Interviewer: The target is a GntR family transcriptional regulator from Actinomycetota, and the binder is a 93-residue minibinder.

Target sequence: MKAPRLLLRVHVKEVILERILSGEYEPGERLVETRLAREFETSQVPVREALRDLESLRLVESEPFRGARVRKVSRQELVEIYPIRSAIEEVAVRQATIELDGHVRELELHLVAMEKAAGEGDRHEQVRSDVAFHQTIVDASGNAILGEVWRSLRIEGRTMITTLRTGIKLEEIAAIHEPILRAIRVKDPDAAAAAMRRHFDALGSLLEERDI

Starting design: SKDIEILEEWLKQLKKLLKQVEEARERGERVNKKEVRRQVYSILPEAQELQREMRRRGRKRPSEEIRDLEDEVFEEMKKIIEAMEEVKDEKNQ

The predicted pose of the binder on its target:
């Protein structure tokens, strides 16, 4: 008996994701539903659903009647997001520092997960834990509008593409999170906002080193 | 409350998982690390969603009892991740 459609959807998504992250699927490559369905020995429905999930992460673009295409991400798009994130997340971290009131166990978990993933070379887990760190801060701010805006940026997919394309060392990315956690732990909202700004300045510098 | 009951159930599951990992370490037994991570990460997104739901309902930060219990859940997850470093993986021989 074939697996339930939900489990198959998740499996198909994970396999396609790994192929994108490994470079087996190149930017601009077309992903044809009928070919994938045959490969996975399934109908087109779970394949289409998996591709829709990847589109919500901004890793593929849907095409009518033909499946999807692996997104090409311009250098301009890679650079543009950091000033926007900095502005949003500086606002978020000030309020989150107040609201968390020293309860930083979730942030500590994400930082440890991020450091372990970086040491193991596990890009997917490193990106997941990085995004989770920032998501925790955004959610803790209690600002629902800010949260909606932040989620619309589709940070996870963008971060995956950035680390794939630029070759920035995962350890360098993990290391720039600690100052933010320290400021939140000591309940200093001004220091937390400044640390968040410096975090994105550091990311921008790492990216510029790769442009030449 | 329902929130406390959910958190207590997750904590119970995580404590059981940590105990299994620690017992395997003490006996020199191997652990399927991929499966342990899967179990932790099946709870983590649900815990994060519960926090978002509580904020939507309350407009105020959760009670200290809930916040302390959340801290315990996340601390237990962290302990599991750290404990796996001292155990051999089944897939690596």
């Amino acid at each position: 008996m074939k697996a339930p459609r939900l489990l198959l959807r998740v499996h198909v998504k994970e396999v396609i994701l790994e192929r994108i992250l490994s470079g087996e699927y190149e930017p601009g490559e077309r992903l044809v539903e009928t070919r994938l369905a045959r490969e996975f020995e399934t109908s087109q429905v779970p394949v289409r659903e998996a591709l829709r999930d990847l589109e919500s992460l901004r890793l593929v673009e849907s095409e009518p009647f033909r499946g999807a295409r692996v997104r090409k991400v311009s250098r301009q798009e890679l650079v543009e997001i950091y000033p926007i994130r900095s502005a949003i997340e500086e606002v978020a971290v000030r309020q989150a520092t107040i609201e968390l009131d020293g309860h930083v166990r979730e942030l500590e978990l994400h930082l440890v997960a991020m450091e372990k993933a970086a040491g193991e070379g596990d890009r997917h887990e490193q990106v997941r834990s990085d995004v989770a760190f920032h998501q925790t801060i955004v959610d803790a701010s209690g600002n629902a509008i800010l949260g909606e805006v932040w989620r619309s940026l589709r940070i996870e997919g963008r971060t995956m593409i950035t680390t794939l394309r630029t070759g920035i060392k995962l350890e360098e990315i993990a290391a720039i999170h600690e100052p933010i956690l320290r400021a939140i732990r000591v309940k200093d909202p001004d220091a937390a906002a400044a640390a968040m700004r410096r975090h994105f300045d550091a990311l921008g510098s790492l990216l510029e080193e790769r442009d030449i | 409350s329902k929130d406390i009951e959910i958190l207590e159930e997750w904590l119970k599951q995580l404590k059981k998982l940590l105990k299994q990992v620690e017992e395997a370490r003490e006996r020199g037994e191997r652990v399927n690390k991929k499966e342990v991570r899967r179990q932790v990460y099946s709870i983590l997104p649900e815990a994060q969603e519960l926090q978002r739901e509580m904020r939507r309902r309350g407009r105020k930060r959760p009670s200290e009892e809930i916040r302390d219990l959340e801290d315990e859940v996340f601390e237990e997850m962290k302990k599991i991740i750290e404990a796996m470093e001292e155990v051999k993986d089944e897939k690596n021989q």

How does the binder sit?

Designer: Every structure and outcome here is computed, with nothing measured in a lab. The binder lays its second and third helices against a mostly helical, highly charged surface. On helix 2, Tyr41 meets the target's Glu125 and Arg128, and Leu44 rests on its His110. Helix 3 follows the target from His103 to Lys116, with the binder's Phe74 near the middle.

Interviewer: What does arginine in place of the binder's Gln51 do?

Designer: It brings a predicted gain. This helix 2 glutamine only grazes the target's Glu106, whereas the longer, positive arginine forms a salt bridge with it. That pairing probably outweighs the losses nearby, including the hydrogen bond from the binder's Gln48 to the same glutamate. This becomes the parent sequence, on which the next step builds.

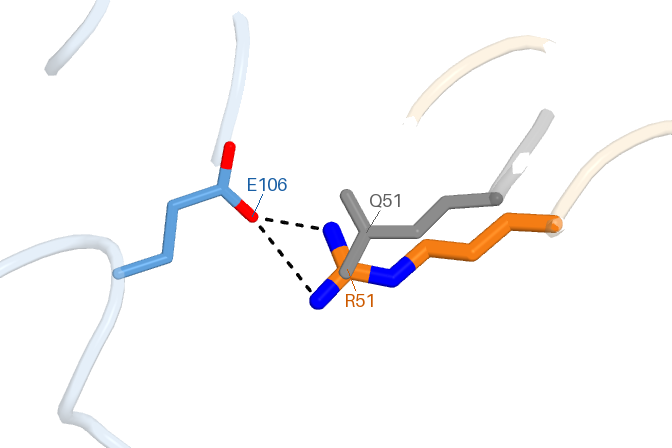
Arginine in place of Gln51 beside the target's Glu106, with the old side chain gray, the new one orange and target residues blue. Throughout, dashed lines are the polar contacts of just the one model drawn; the discussion ignores those that don't recur across predictions.

Interviewer: And leucine in place of Gln48, methionine in place of Glu75 and valine in place of Ile81?

Designer: The combination is computed to be unfavorable. Leucine touches the target's Asp139 but cannot keep glutamine's hydrogen bond to it. Methionine lies against the target's Arg105 without glutamate's salt bridge, and the shorter valine loses isoleucine's packing on the target's Lys116. Any of these could contribute.

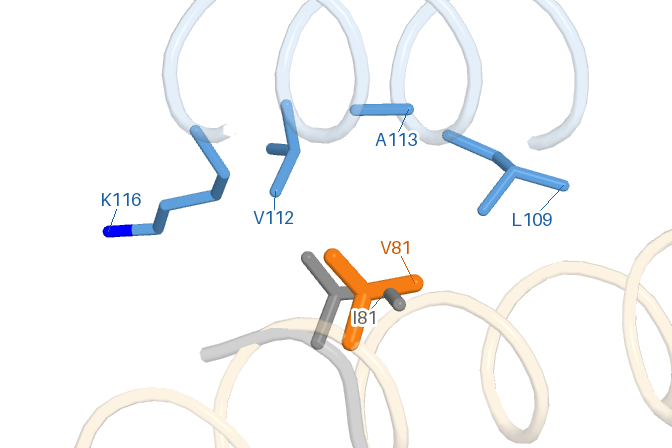
Valine in place of Ile81, with the target's Leu109, Val112, Ala113 and Lys116.

Interviewer: What about glutamate in place of Tyr41?

Designer: That is a large predicted loss. Tyrosine lies against the target's Glu125 and Arg128 and hydrogen-bonds to Glu125. Glutamate gives up those contacts and puts a negative charge beside Glu125, where it is likely repelled.

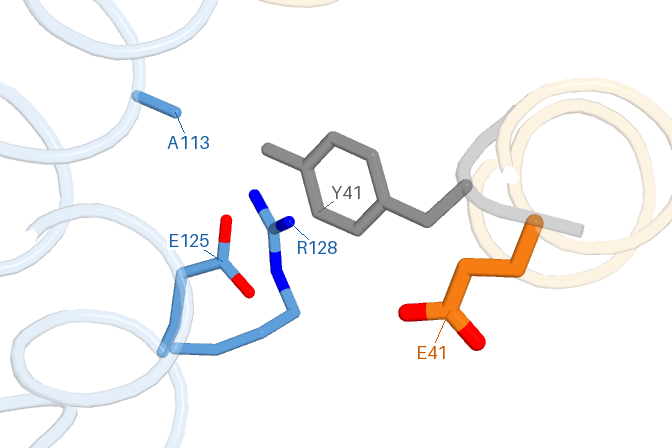
Glutamate in place of Tyr41, with the target's Ala113, Glu125 and Arg128.

Interviewer: Suppose we put lysine in place of Arg25, asparagine in place of Asp68 and serine in place of Glu85.

Designer: This set is predicted to be beneficial. Position 25, on helix 1, has no lasting target contact either way, and position 68 only brushes the target's His103. Serine stays against the target's Lys116 while removing a negative charge near its Glu120. Elsewhere, the binder's Arg37 gains a salt bridge to Asp122, its Tyr41 a hydrogen bond to Arg128, and its Ile81 contact with Ala113. Relieved repulsion is plausible, but no replacement is isolated. All three join the parent sequence.

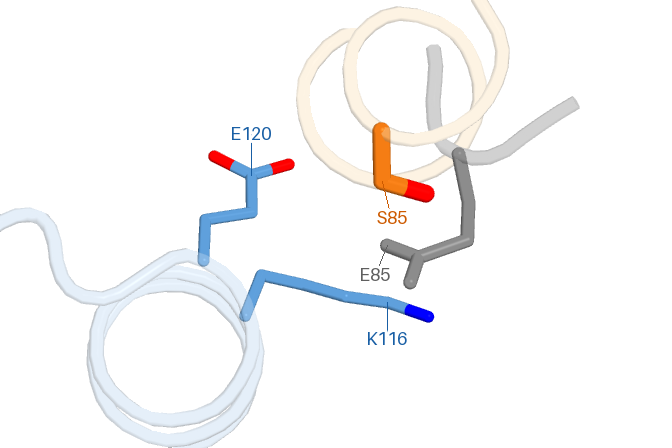
Serine in place of Glu85, with the target's Lys116 and Glu120.

Interviewer: How about asparagine in place of Arg51, serine in place of Glu64 and tyrosine in place of Asp71?

Designer: The design is predicted to bind much more weakly. Asparagine reduces the salt bridge with the target's Glu106 to a hydrogen bond. On helix 3, Glu64 and Asp71 both hydrogen-bond to the target's His103, and neither replacement does, though tyrosine bonds to the target's Arg105. The thinner polar network may explain the result.

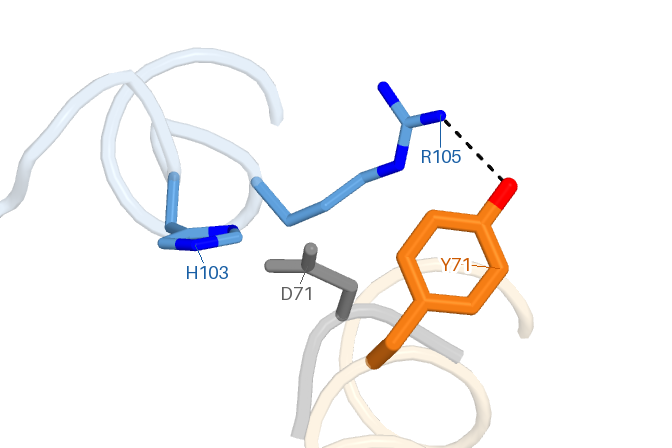
Tyrosine in place of Asp71, with the target's His103 and Arg105.

Interviewer: What happens with glycine in place of Phe74?

Designer: It is computed to be strongly unfavorable. The phenylalanine ring lies across the target's Arg105 and Glu106, whose side chains offer nonpolar stems despite their charged tips. Glycine removes the ring and may loosen the helix, but the variant has no reliable placement on the target to inspect.

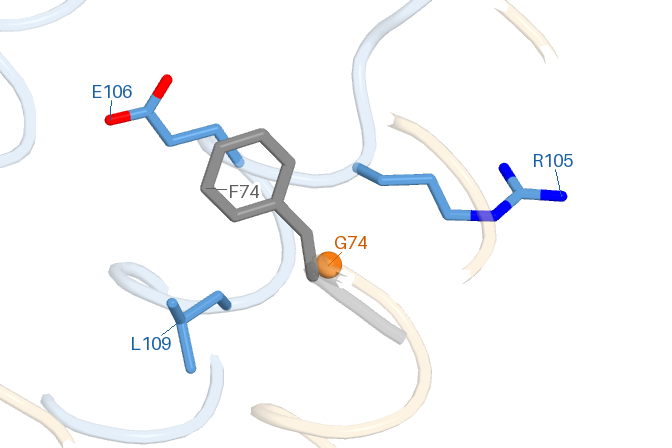
Glycine in place of Phe74, overlaid on the parent's pose, with the target's Arg105, Glu106 and Leu109.

Interviewer: And arginine in place of Phe74?

Designer: The predicted loss is large here too, and the binding position is again uncertain. Arginine is long and suits helices, so the two results suggest that this site wants a broad, nonpolar surface.

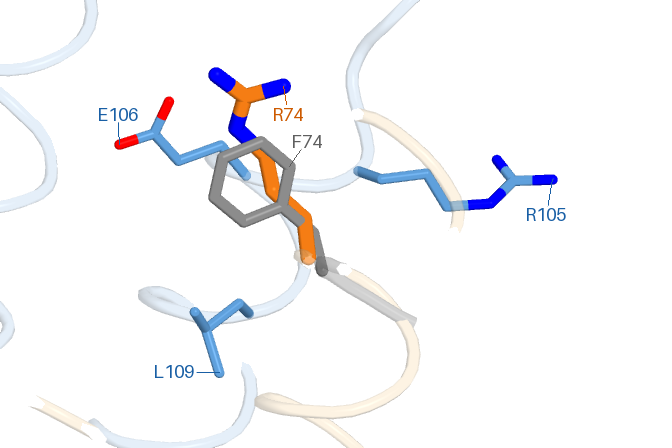
Arginine in place of Phe74, overlaid on the parent's pose, with the target's Arg105, Glu106 and Leu109.

Interviewer: What does aspartate in place of Glu75 change?

Designer: It is predicted to be neutral. The shorter acid keeps the salt bridge to the target's Arg105, giving up packing there but no longer sitting close to the target's negative Glu108. Those effects may cancel, and the parent sequence keeps glutamate.

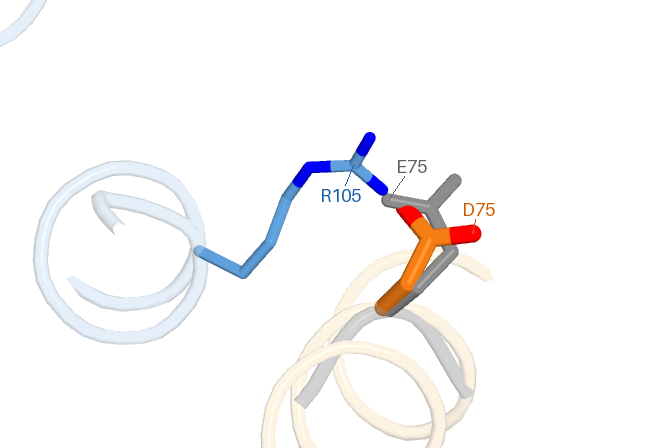
Aspartate in place of Glu75, with the target's Arg105.

Interviewer: How does glutamate in place of Tyr41 fare in the present parent sequence?

Designer: It is predicted to be deleterious here as well. Tyrosine now hydrogen-bonds to both Glu125 and Arg128 of the target. Glutamate loses those bonds and the ring's packing, and again brings like charges together. The binder's Arg37 also loses its bridge to Asp122.

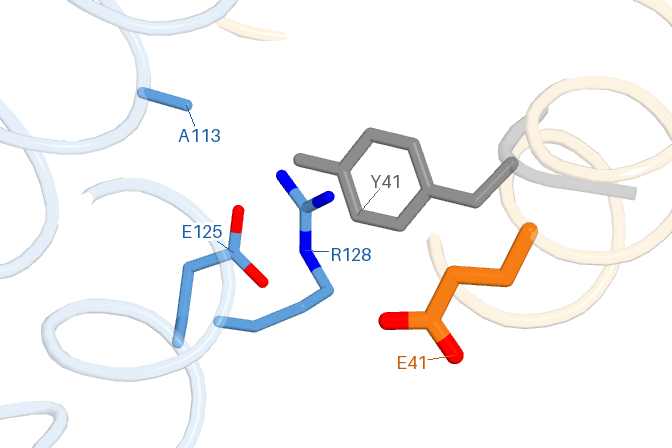
Glutamate in place of Tyr41, with the target's Ala113, Glu125 and Arg128.

Interviewer: Consider leucine in place of Arg55, serine in place of Lys78 and tryptophan in place of Ile81.

Designer: Together they give a large predicted loss. Arg55 has only a glancing contact to lose. Lys78 lays its stem along the target's Glu108, Leu109 and Val112 and pairs its tip with Glu108, all of which serine scarcely reaches. Tryptophan adds contact with the target's Val112, yet the binder's Tyr41 and Leu44 lose packing. Both the missing lysine and the added bulk could be responsible.

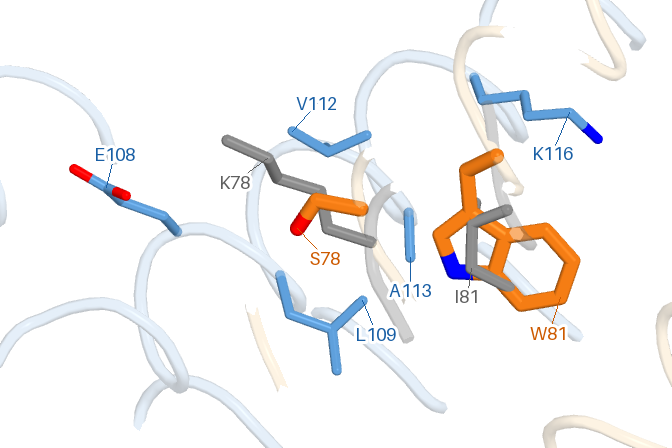
Serine in place of Lys78 and tryptophan in place of Ile81, with the target's Glu108, Leu109, Val112, Ala113 and Lys116.

Interviewer: What of lysine in place of Leu44, alanine in place of Lys60 and histidine in place of Arg61?

Designer: That set is predicted to be highly deleterious, and no dependable arrangement of the complex emerges. In the parent, Leu44 rests on the target's His110, while in the binder's loop Lys60 skims Glu99 and Arg61 forms a salt bridge with Asp101. Charging a nonpolar contact or losing that bridge could each be costly.

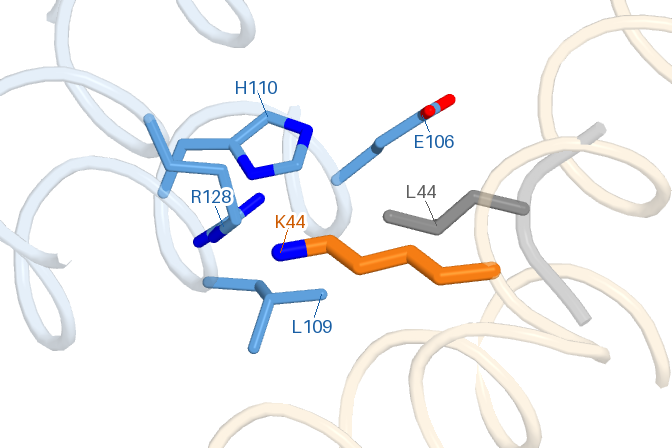
Lysine in place of Leu44, overlaid on the parent's pose, with the target's Glu106, Leu109, His110 and Arg128.

Interviewer: And arginine in place of Lys34, arginine in place of Lys78 and lysine in place of Glu82?

Designer: Weaker binding is predicted. Position 34 stays clear of the target, and position 82 still touches its Val112. Arginine at 78 keeps lysine's packing but, despite its charge, loses the salt bridge to the target's Glu108. The binder's Arg37 also lets go of Asp122, and these lost pairings may account for the decline.

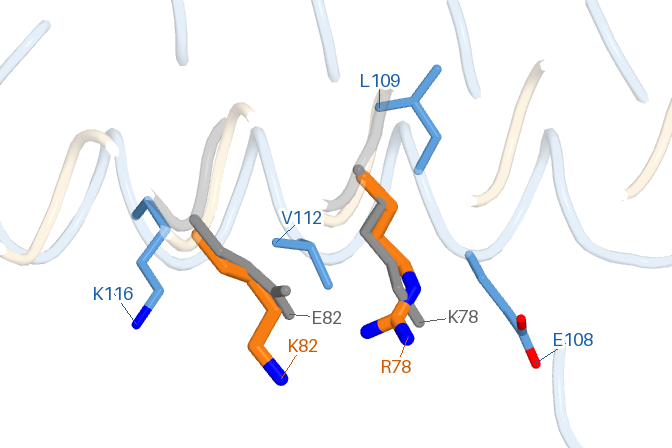
Arginine in place of Lys78 and lysine in place of Glu82, with the target's Glu108, Leu109, Val112 and Lys116.

Interviewer: What about glutamine in place of Tyr41?

Designer: This replacement is computed to be unfavorable. Glutamine makes only faint contact with the target's Arg128 and keeps neither of tyrosine's hydrogen bonds. Since it is uncharged, repulsion seems insufficient to explain the losses at this position: the ring and its hydroxyl probably matter themselves.

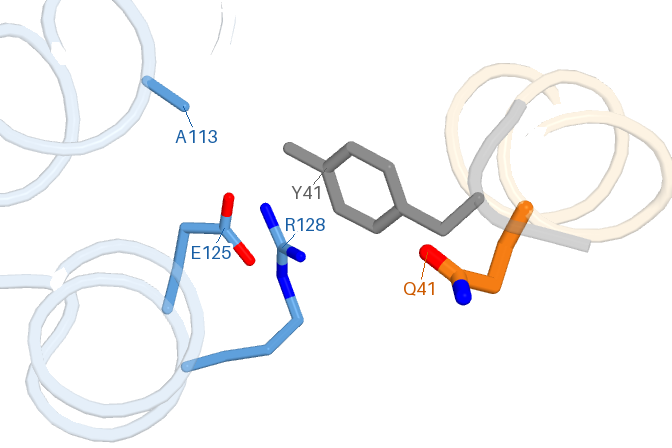
Glutamine in place of Tyr41, with the target's Ala113, Glu125 and Arg128.

Interviewer: Take aspartate in place of Tyr41, arginine in place of Gln48 and leucine in place of Arg67.

Designer: The result is a predicted loss. Aspartate forms a salt bridge with the target's Arg128, and the new arginine one with its Glu106. However, tyrosine's contacts vanish, aspartate sits near the target's negative Glu125, and leucine cannot make Arg67's hydrogen bonds to the target backbone at Glu99 and Leu100. The new bridges apparently fail to compensate.

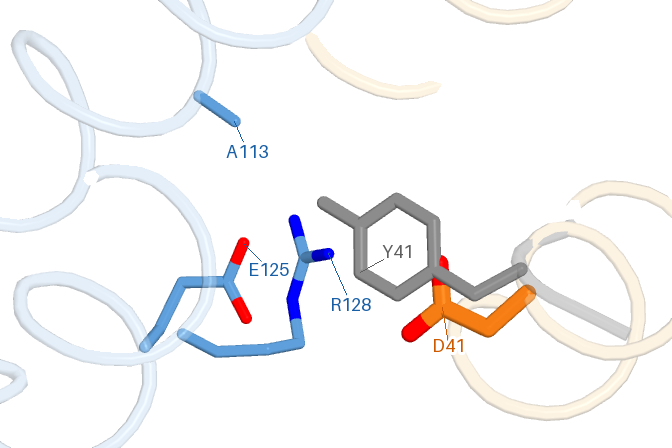
Aspartate in place of Tyr41, with the target's Ala113, Glu125 and Arg128.

Interviewer: And lysine in place of Arg61, methionine in place of Glu64 and leucine in place of Arg67?

Designer: This design is predicted to bind more weakly. Lysine loses arginine's salt bridge to the target's Asp101, and methionine loses glutamate's hydrogen bond to its His103. Leucine still lies against that histidine but drops the backbone bonds. This patch seems to need polar partners, though the individual effects cannot be separated.

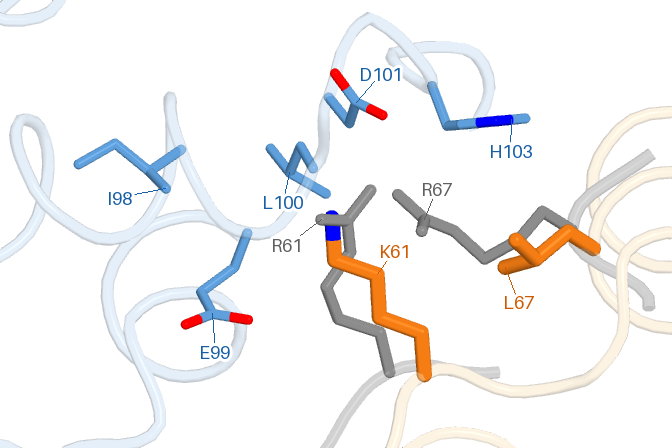
Leucine in place of Arg67 and lysine in place of Arg61, with the target's Ile98, Glu99, Leu100, Asp101 and His103.

Interviewer: Which design comes out best overall?

Designer: The one with lysine in place of Arg25, arginine in place of Gln51, asparagine in place of Asp68 and serine in place of Glu85. It is predicted to bind much more tightly than the starting design, with a confidently modelled interface.

Final design: SKDIEILEEWLKQLKKLLKQVEEAKERGERVNKKEVRRQVYSILPEAQELRREMRRRGRKRPSEEIRNLEDEVFEEMKKIIEAMSEVKDEKNQ

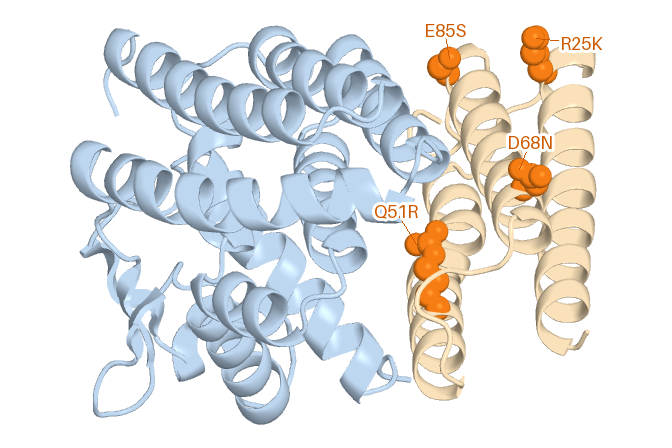
The final complex, with the target pale blue, the binder pale orange and side chains that differ from the start as orange spheres.

Interviewer: What does this target want from a binder?

Designer: The clearest evidence, from single replacements, favors tyrosine at binder position 41 against the target's Glu125 and Arg128, phenylalanine at 74 across its Arg105 and Glu106, and arginine at 51 to pair with Glu106. Either acid serves at 75, opposite Arg105.

More tentatively, combined replacements favor keeping the binder's Leu44 on His110, its Lys78 reaching Glu108, and its Arg61, Glu64, Arg67 and Asp71 bonded to the target from Glu99 to His103. A small, neutral residue seems to suit position 85, near the target's Glu120.

The predictions argue against removing either aromatic ring, placing an acid beside the target's Glu125, or trading hydrogen bonds and salt bridges for nonpolar contact alone.